# Reading a Nanobody Interface on Amicyanin

How does a binder hold a patch made almost entirely of loops? The target here is amicyanin from Nocardiaceae, a member of a family of small copper proteins that carry electrons. The site offers a ridge with two prolines and a histidine, a shallow greasy area, and a few charged side chains around them. Prolines give nonpolar surfaces with few polar handles, so a binder has to pack against them, find hydrogen bonds in the exposed backbone, and meet charges with opposite ones. The binder is a nanobody, a single antibody domain that reaches out with three loops, CDR1, CDR2 and CDR3.

Every structure and every binding outcome below is computed; none has been measured in a laboratory.

Target sequence: MKALGLLAALSITLAATACSTSTTPAAPAEPAAENQVTVADRMFTPQSLTITAGETVTWVFADRAMAHNVVADDKSFRSELMQSGQFTHTFDTAGTYTYHCTPHPDMTATIIVEP

Starting binder sequence: QVQLQESGGGLVQPGGSLRLSCAASGSIPKIYSAGWYRQDPGKGRELVALIINDDEIFYAGSVKGRFTISRDNAKNTVYLEMSSLKPEDTAVYYCNAFLRLGTGGYRSFWGQGTQVTVSS

Numbering is sequential along each chain as shown, not an antibody scheme. The target's ridge is T102, P103, H104, P105 and D106. Its greasy patch is A65, M66, A67 and L81, with R42, R64, R78 and Q83 nearby.

In the starting model, binder residues Y32 and S33 in CDR1 pack on the ridge and hydrogen-bond to its backbone. L50 and I52 in CDR2 also lean on the ridge, while E56 forms a salt bridge with target R78 and F58 covers A67, L81 and Q83. In CDR3, F98 and Y106 reach the far end of the ridge. Framework residue L47 sits against the greasy patch.

Each candidate is compared with the parent, the best design so far. Only a candidate predicted to be better becomes the new parent, and its changes are then carried forward. Try to guess each answer before reading the result.

## CDR3 and CDR1 along the proline ridge

The first candidate carries F98H in CDR3. After this change, does predicted binding to the target go down?

Result: Yes, it is predicted to go down, by a plain margin. In the parent, F98 packs on target residues H104, P105 and D106. H98 makes only slight contact with P103 and P105. A likely reason is that the smaller, more polar ring gives up nonpolar packing in this parent.

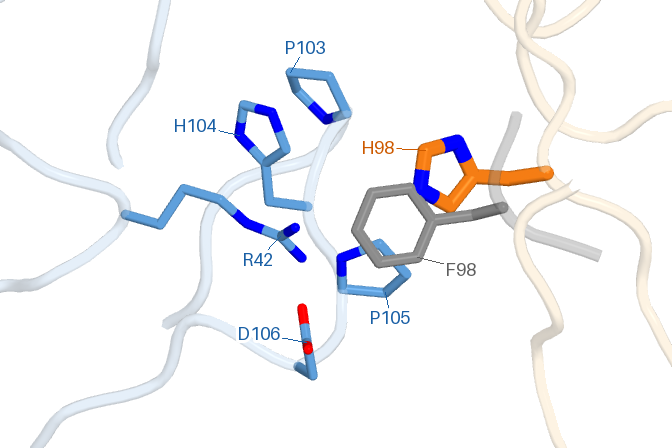
Close-up of F98H, with the old side chain in gray, the new one in orange, and target residues R42, P103, H104, P105 and D106 in blue. These views use one predicted model apiece and draw its polar contacts as dashes; the description keeps to bonds found in a majority of the models.

Two neighbors in CDR1 change together, Y32R and S33Y. How does the pair look for binding?

Result: Poor; binding is predicted to deteriorate greatly. In the parent, Y32 hydrogen-bonds to the backbone of target T102 and packs on P105, while S33 hydrogen-bonds to the backbone of P103 and packs on that proline. The model finds no reliable placement for the new pair. Arginine swaps an aromatic ring for a charge, and tyrosine is far bulkier than serine; either could be at fault, and this candidate cannot separate them.

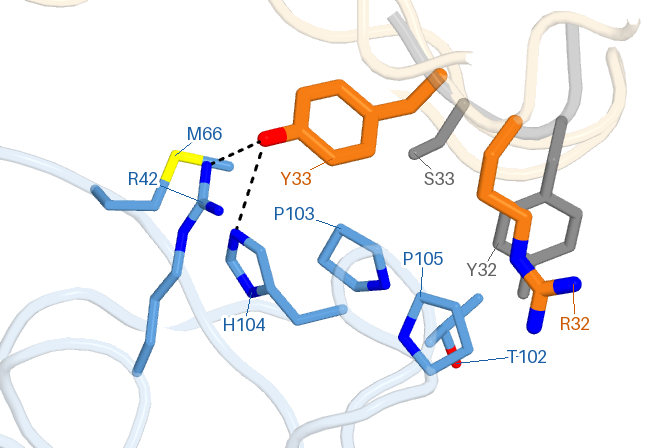
Close-up of Y32R and S33Y beside target residues R42, M66, T102, P103, H104 and P105.

You are deciding whether to order the K30I variant, a change in CDR1. Is it expected to bind better or worse than the parent?

Result: Neither; predicted binding is about the same. K30 has no steady contact with the target, and I30 has none either. Swapping a charged side chain for a greasy one probably matters little where neither reaches the target.

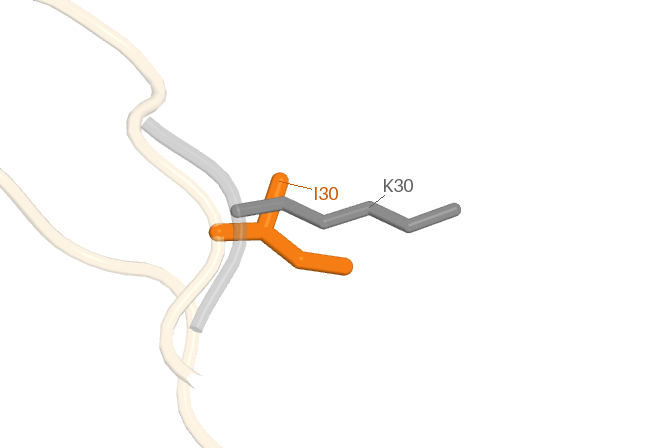
Close-up of K30I, where no target residue is close enough to be drawn.

The next candidate carries S33N in CDR1. Is it going to bind the target worse?

Result: Yes, far worse, according to the prediction. The parent's S33 hydrogen-bonds to the backbone of target P103 and packs on the same residue. With N33, the model no longer settles on a dependable pose. Asparagine is still polar, so its larger size is the more likely problem.

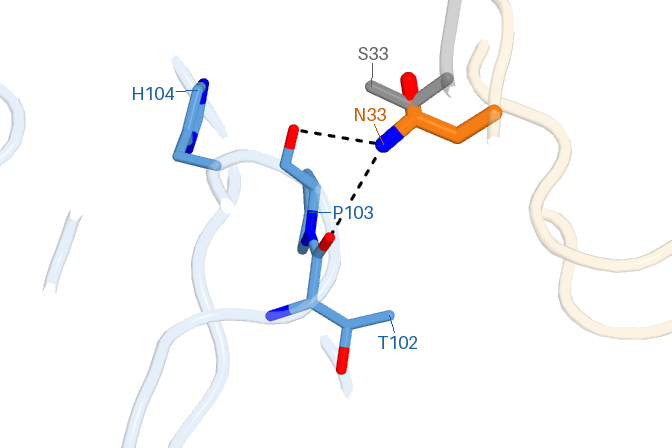
Close-up of S33N with target residues T102, P103 and H104.

## CDR2 beside L81

Now F58H, in CDR2. Is the interaction with the target likely to be reinforced by this change?

Result: Yes, likely reinforced, and by a large predicted margin, so H58 is carried forward in the new parent. The contacts at this position actually shrink: F58 packs on target residues A67, L81 and Q83, whereas H58 packs on L81 alone. But the whole pose shifts. Binder Y37 now packs on M66 and hydrogen-bonds to the backbone of A67, and Y32 packs on P103. In exchange, Y32 loses its hydrogen bond to T102, and L47 loses its backbone pairing with A65 and its packing on M66. One inference is that the smaller, more polar ring permits a better overall fit.

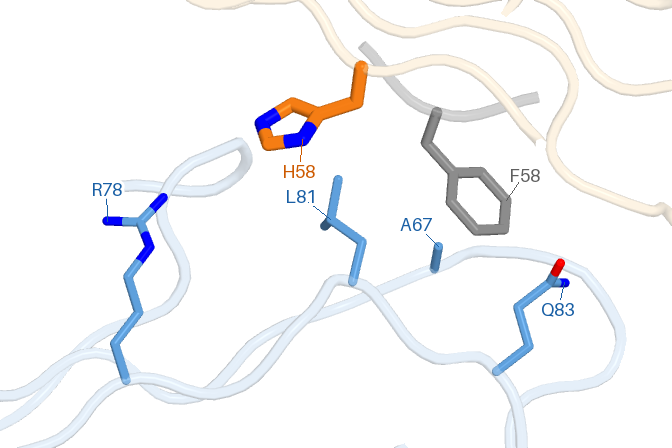
Close-up of F58H with target residues A67, R78, L81 and Q83.

## CDR1 and CDR3 around P105

Two changes come together, Y32G in CDR1 and Y106N in CDR3. After them, does predicted binding go down?

Result: Yes, it is predicted to fall a long way. In the parent, Y32 packs on target residues P103 and P105, and Y106 packs on P105 and D106. The model gives no trustworthy placement for G32 or N106. Both changes remove an aromatic ring that rests on proline, which plausibly explains the loss, but the two effects cannot be told apart.

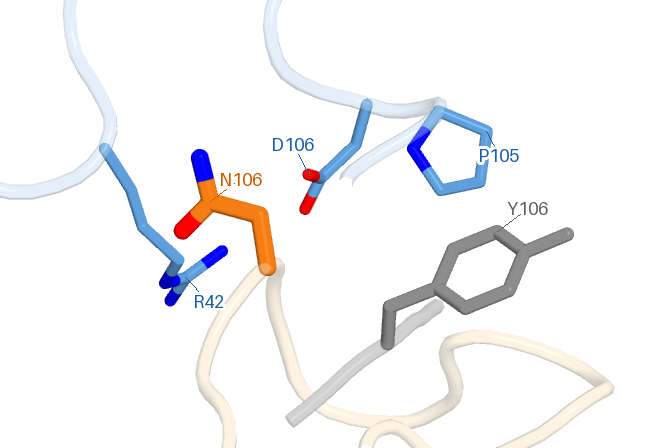
Close-up of Y106N, with the variant laid onto the earlier design's pose, near target residues R42, P105 and D106.

Another candidate pairs K30L in CDR1 with D54E in CDR2. How does it look for binding?

Result: Unremarkable, with predicted binding essentially unchanged. Neither position has a steady target contact before or after. Elsewhere, binder E56 gains a hydrogen bond to target T102, yet the ranking doesn't move. D54E keeps the negative charge and merely lengthens the side chain, so a small effect is unsurprising.

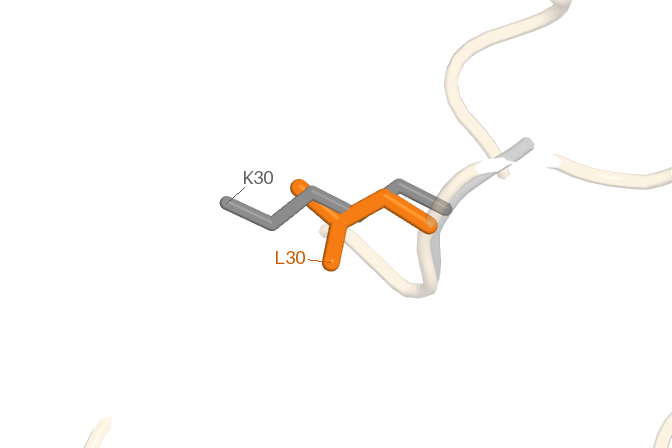
Close-up of K30L, where no target residue is close enough to be drawn.

You are deciding whether to order a variant with Y32R in CDR1 and F98W in CDR3. Is it expected to bind better or worse than the parent?

Result: Worse; binding is predicted to drop sharply. In the parent, Y32 packs on target residues P103 and P105, and F98 packs on R42, H104, P105 and D106. Neither replacement is placed with any confidence. Tryptophan at least stays aromatic, while arginine puts a charge where a ring had lain against prolines. That makes R32 a reasonable suspect, though not a proven one.

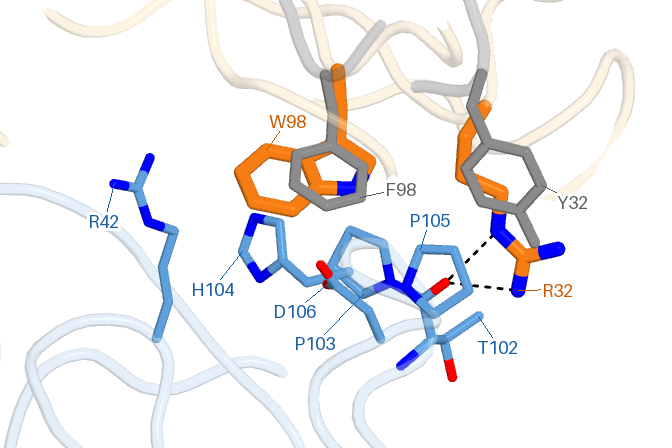
Close-up of Y32R and F98W with target residues R42, T102, P103, H104, P105 and D106.

## CDR2 against T102 and P103

Consider I52V in CDR2. Is this candidate going to bind the target worse?

Result: No, about equally, by the prediction. I52 packs on target residues T102 and P103, and V52 packs on the same two. Valine is slightly smaller but just as nonpolar, which probably explains why so little changes.

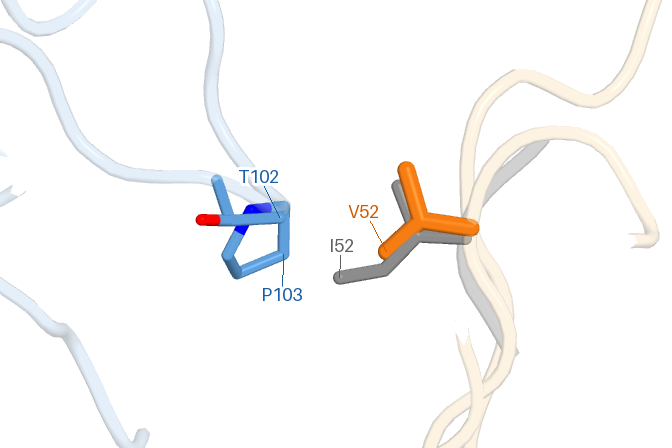
Close-up of I52V with target residues T102 and P103.

## All three loops at the site

Three changes arrive at once: S33K in CDR1, and N96W and F98I in CDR3. Is the interaction with the target likely to be reinforced?

Result: No, it is likely undermined, with a large predicted loss. The parent's S33 hydrogen-bonds to the backbone of target P103 and packs there. N96 only grazes M66, and F98 packs on R42, H104, P105 and D106. None of the replacements gets a reliable pose. Lysine is much larger than serine and carries a charge, so it may well contribute, but the share of each change remains unknown.

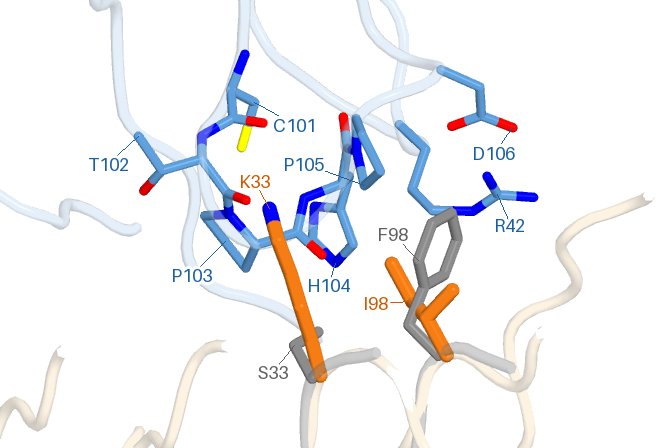
Close-up of S33K and F98I, with the variant laid onto the earlier design's pose, near target residues R42, C101, T102, P103, H104, P105 and D106.

S33N in CDR1 is now combined with H58Y in CDR2. After these changes, does predicted binding go down?

Result: Yes, it is predicted to go down severely. Here the contacts look respectable. N33 keeps the hydrogen bond to the backbone of target P103 but loses the packing on it, and Y58 still packs on L81 while adding a hydrogen bond to R78. S33N alone is also predicted to be far worse, so the bulkier N33 is a consistent suspect. What H58Y does by itself stays open.

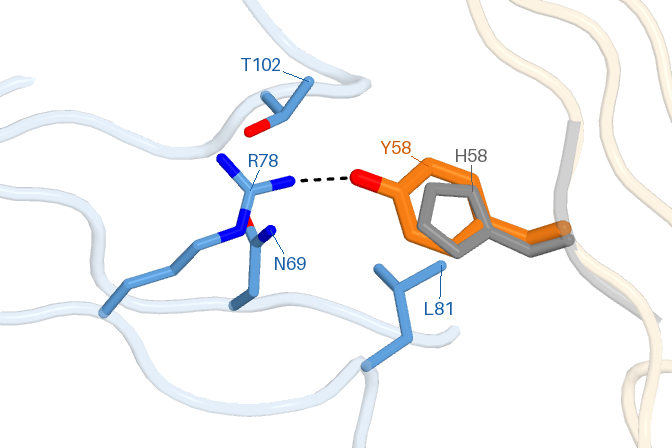
Close-up of H58Y with target residues N69, R78, L81 and T102.

The next candidate pairs D54E in CDR2 with Y106W in CDR3. How does it look for binding?

Result: Promising: binding is predicted to improve plainly, and both E54 and W106 are carried forward. Position 54 has no steady target contact before or after. Y106 and W106 both pack on target residues P105 and D106. A larger aromatic surface against proline could explain the gain. D54E made no visible difference when paired with K30L, which points toward W106, but no candidate tests W106 alone.

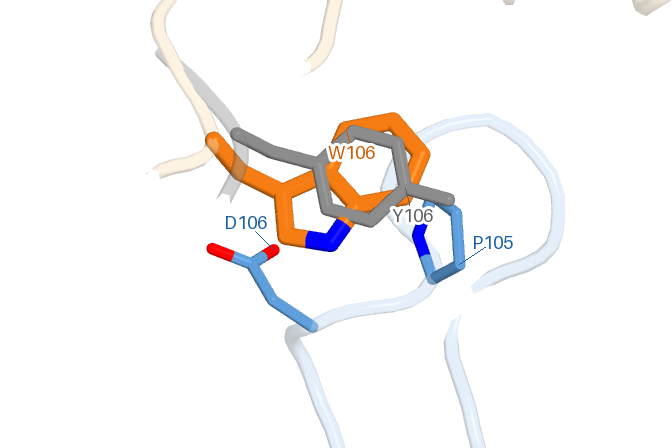
Close-up of Y106W with target residues P105 and D106.

You are deciding whether to order a variant with Y32M and S33D in CDR1 and E56D in CDR2. Is it expected to bind better or worse than the parent?

Result: Worse; binding is predicted to fall far below the parent's. The parent's Y32 packs on target P105, S33 hydrogen-bonds to the backbone of P103 and packs on it, and E56 forms a salt bridge with R78. The model cannot place the three replacements confidently. The changes remove an aromatic ring, add a charge beside a proline, and shorten an acid that pairs with arginine. Any of these could hurt, and none can be singled out.

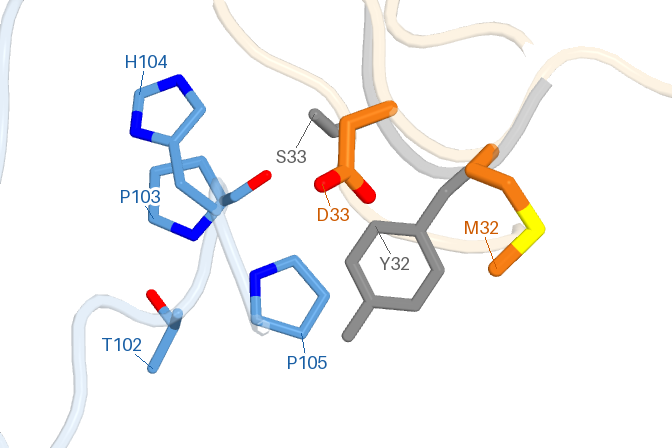
Close-up of Y32M and S33D, with the variant laid onto the earlier design's pose, near target residues T102, P103, H104 and P105.

## The ridge seen from CDR2, CDR3 and CDR1

I52V returns, now in the parent that carries W106. Is this candidate going to bind the target worse?

Result: No, about equally, as predicted in the earlier parent. V52 keeps the packing of I52 on target residues T102 and P103. Framework residue W110 also gains packing on A65, with no visible benefit in the ranking. The two similar nonpolar side chains again seem interchangeable.

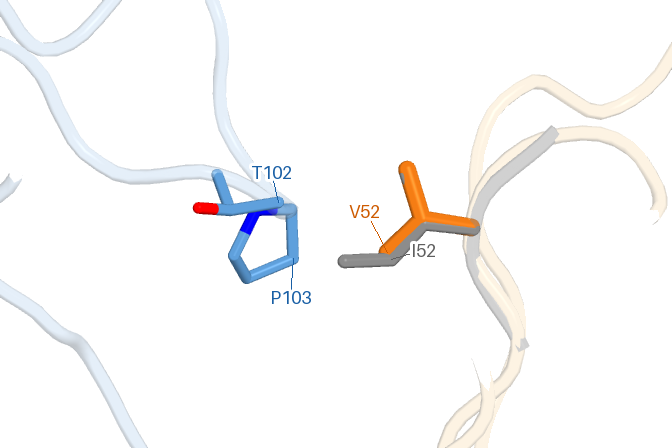
Close-up of I52V with target residues T102 and P103.

Position 98 in CDR3 comes up again, this time with F98N. Is the interaction with the target likely to be reinforced?

Result: No, it is likely left as is. That may seem surprising, because F98 packs on target residues R42, H104 and P105, while N98 has only light contact with P103 and H104. Meanwhile, binder Y32 gains a hydrogen bond to the backbone of T102, which may offset the lost packing. In this parent, at least, the ring of F98 doesn't appear essential.

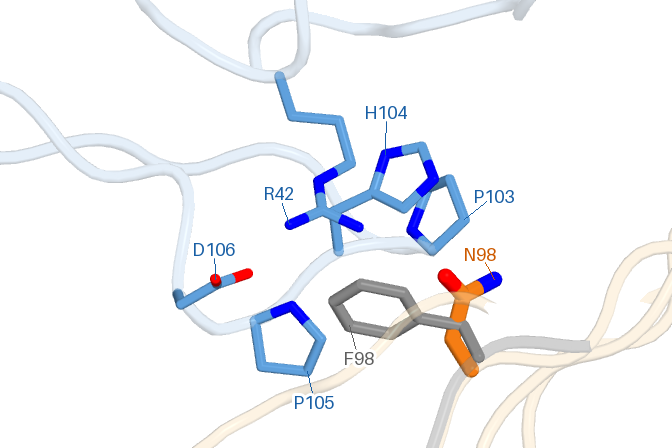
Close-up of F98N with target residues R42, P103, H104, P105 and D106.

In CDR1, the candidate is Y32W. After this change, does predicted binding go down?

Result: No, it stays about level. Y32 packs on target P105; W32 packs on P103 and P105 and hydrogen-bonds to the backbone of T102. The added contacts suggest a gain that the prediction doesn't show, and nothing in the model explains why. The safe inference is that either aromatic side chain suits this spot.

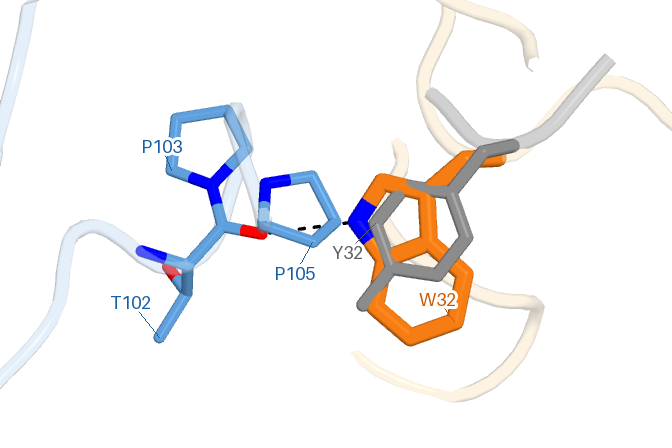
Close-up of Y32W with target residues T102, P103 and P105.

## CDR3 between R42 and D106

Three CDR3 changes come together: F98H, G102R and S108D. How does the candidate look for binding?

Result: Promising: a plain improvement is predicted, and H98, R102 and D108 all pass to the new parent. F98 packs on target residues R42, H104 and P105; H98 keeps H104 and adds a hydrogen bond to D106. S108 only brushes R42 and M66, whereas D108 packs on R42 and forms a salt bridge with it. Position 102 has no steady contact either way, and W110 gains packing on A65. The new pairing of opposite charges is an attractive explanation, but the three changes are never separated. F98H alone was predicted to hurt in the starting design, so its effect may depend on its surroundings.

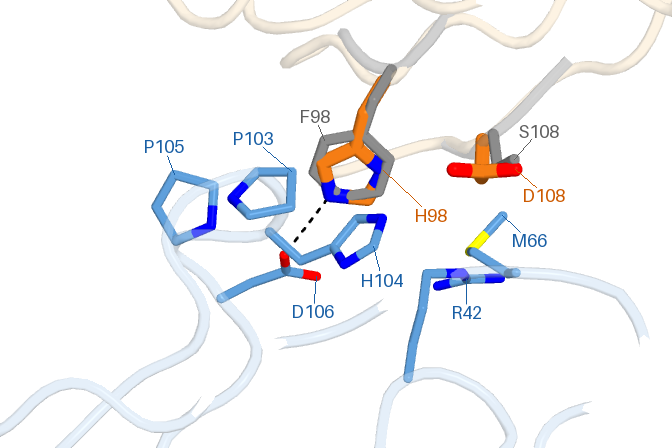
Close-up of F98H and S108D with target residues R42, M66, P103, H104, P105 and D106.

You are deciding whether to order a variant with K30L and Y32W in CDR1 and R107D in CDR3. Is it expected to bind better or worse than the parent?

Result: Neither; it is predicted to be about the same. Positions 30 and 107 have no steady target contact before or after. W32 again packs on target residues P103 and P105 and hydrogen-bonds to the backbone of T102, where Y32 packs on P105 alone. As before, the richer contacts bring no predicted gain, and the model doesn't show why.

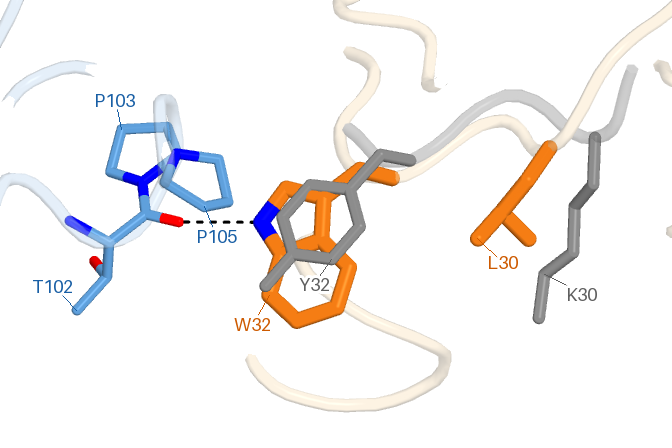
Close-up of K30L and Y32W with target residues T102, P103 and P105.

One more pairing joins I52V in CDR2 to H98L in CDR3. Is this candidate going to bind the target worse?

Result: Yes, plainly worse, by the prediction. V52 keeps the packing of I52 on target residues T102 and P103. H98 packs on H104 and hydrogen-bonds to D106; L98 packs on H104 and P105 but loses that hydrogen bond. D108 also loses its packing on R42. Since I52V alone was level in two earlier parents, H98L is the likelier cause, perhaps because leucine has no polar group to offer D106.

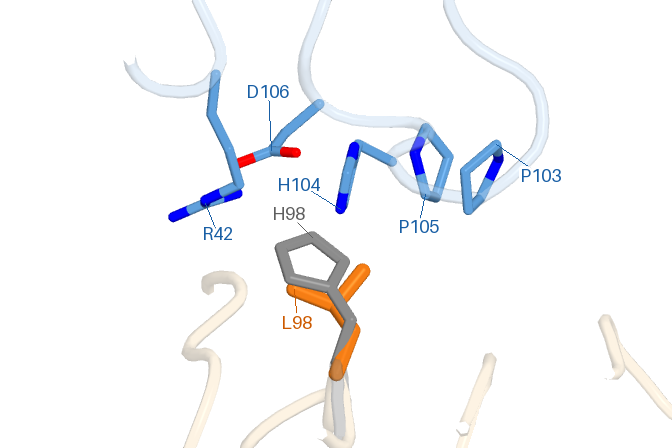
Close-up of H98L with target residues R42, P103, H104, P105 and D106.

## The whole interface

The overall best design is the parent that carries D54E, F58H, F98H, G102R, Y106W and S108D. It is predicted to bind far better than the starting design, and its modelled interface is confident.

Final binder sequence: QVQLQESGGGLVQPGGSLRLSCAASGSIPKIYSAGWYRQDPGKGRELVALIINEDEIHYAGSVKGRFTISRDNAKNTVYLEMSSLKPEDTAVYYCNAHLRLRTGGWRDFWGQGTQVTVSS

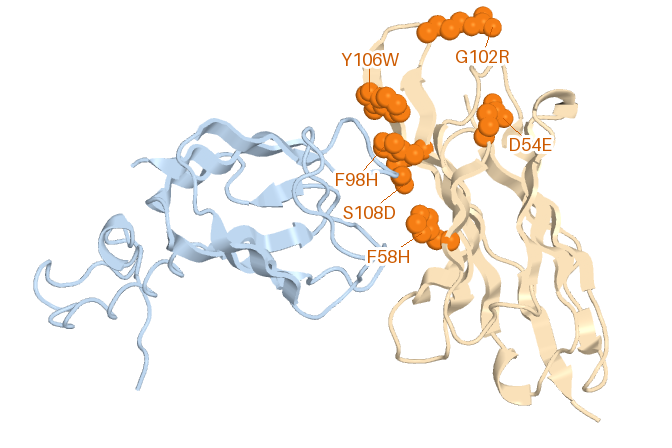
The whole final complex, with the target in pale blue, the binder in pale orange, and the side chains that differ from the start shown as orange spheres.

## What this target wants from a binder

The predictions favor a small serine at position 33, where it packs on target P103 and hydrogen-bonds to its backbone. Every candidate that replaces S33 is predicted to be far worse, although only S33N is tested alone. Position 32 favors an aromatic ring against the prolines: tyrosine and tryptophan rank level, while arginine, glycine and methionine appear only in combinations that fail badly.

Position 52 favors a compact nonpolar side chain, and isoleucine and valine serve equally well. At position 58, histidine is strongly favored over phenylalanine, even though it touches less of the target. Position 106 favors a large aromatic side chain on P105 and D106, with tryptophan probably better than tyrosine.

Charge matters at the edges. An acid at position 108 can pair with target R42, and E56 pairs with R78; both look worth keeping, though no test isolates either. Position 98 depends on context: histidine is predicted to hurt in the starting design, yet it belongs to the best one, where it hydrogen-bonds to D106.

Framework residues Y37, R45, L47 and W110 also touch the target in the final model, around A65, M66 and A67 among others, but no change tests them. Changes at positions without steady contact, such as 30, promise little. What the predictions advise against most clearly is replacing the small serine at position 33, followed, with less certainty, by losing the aromatic ring at position 32.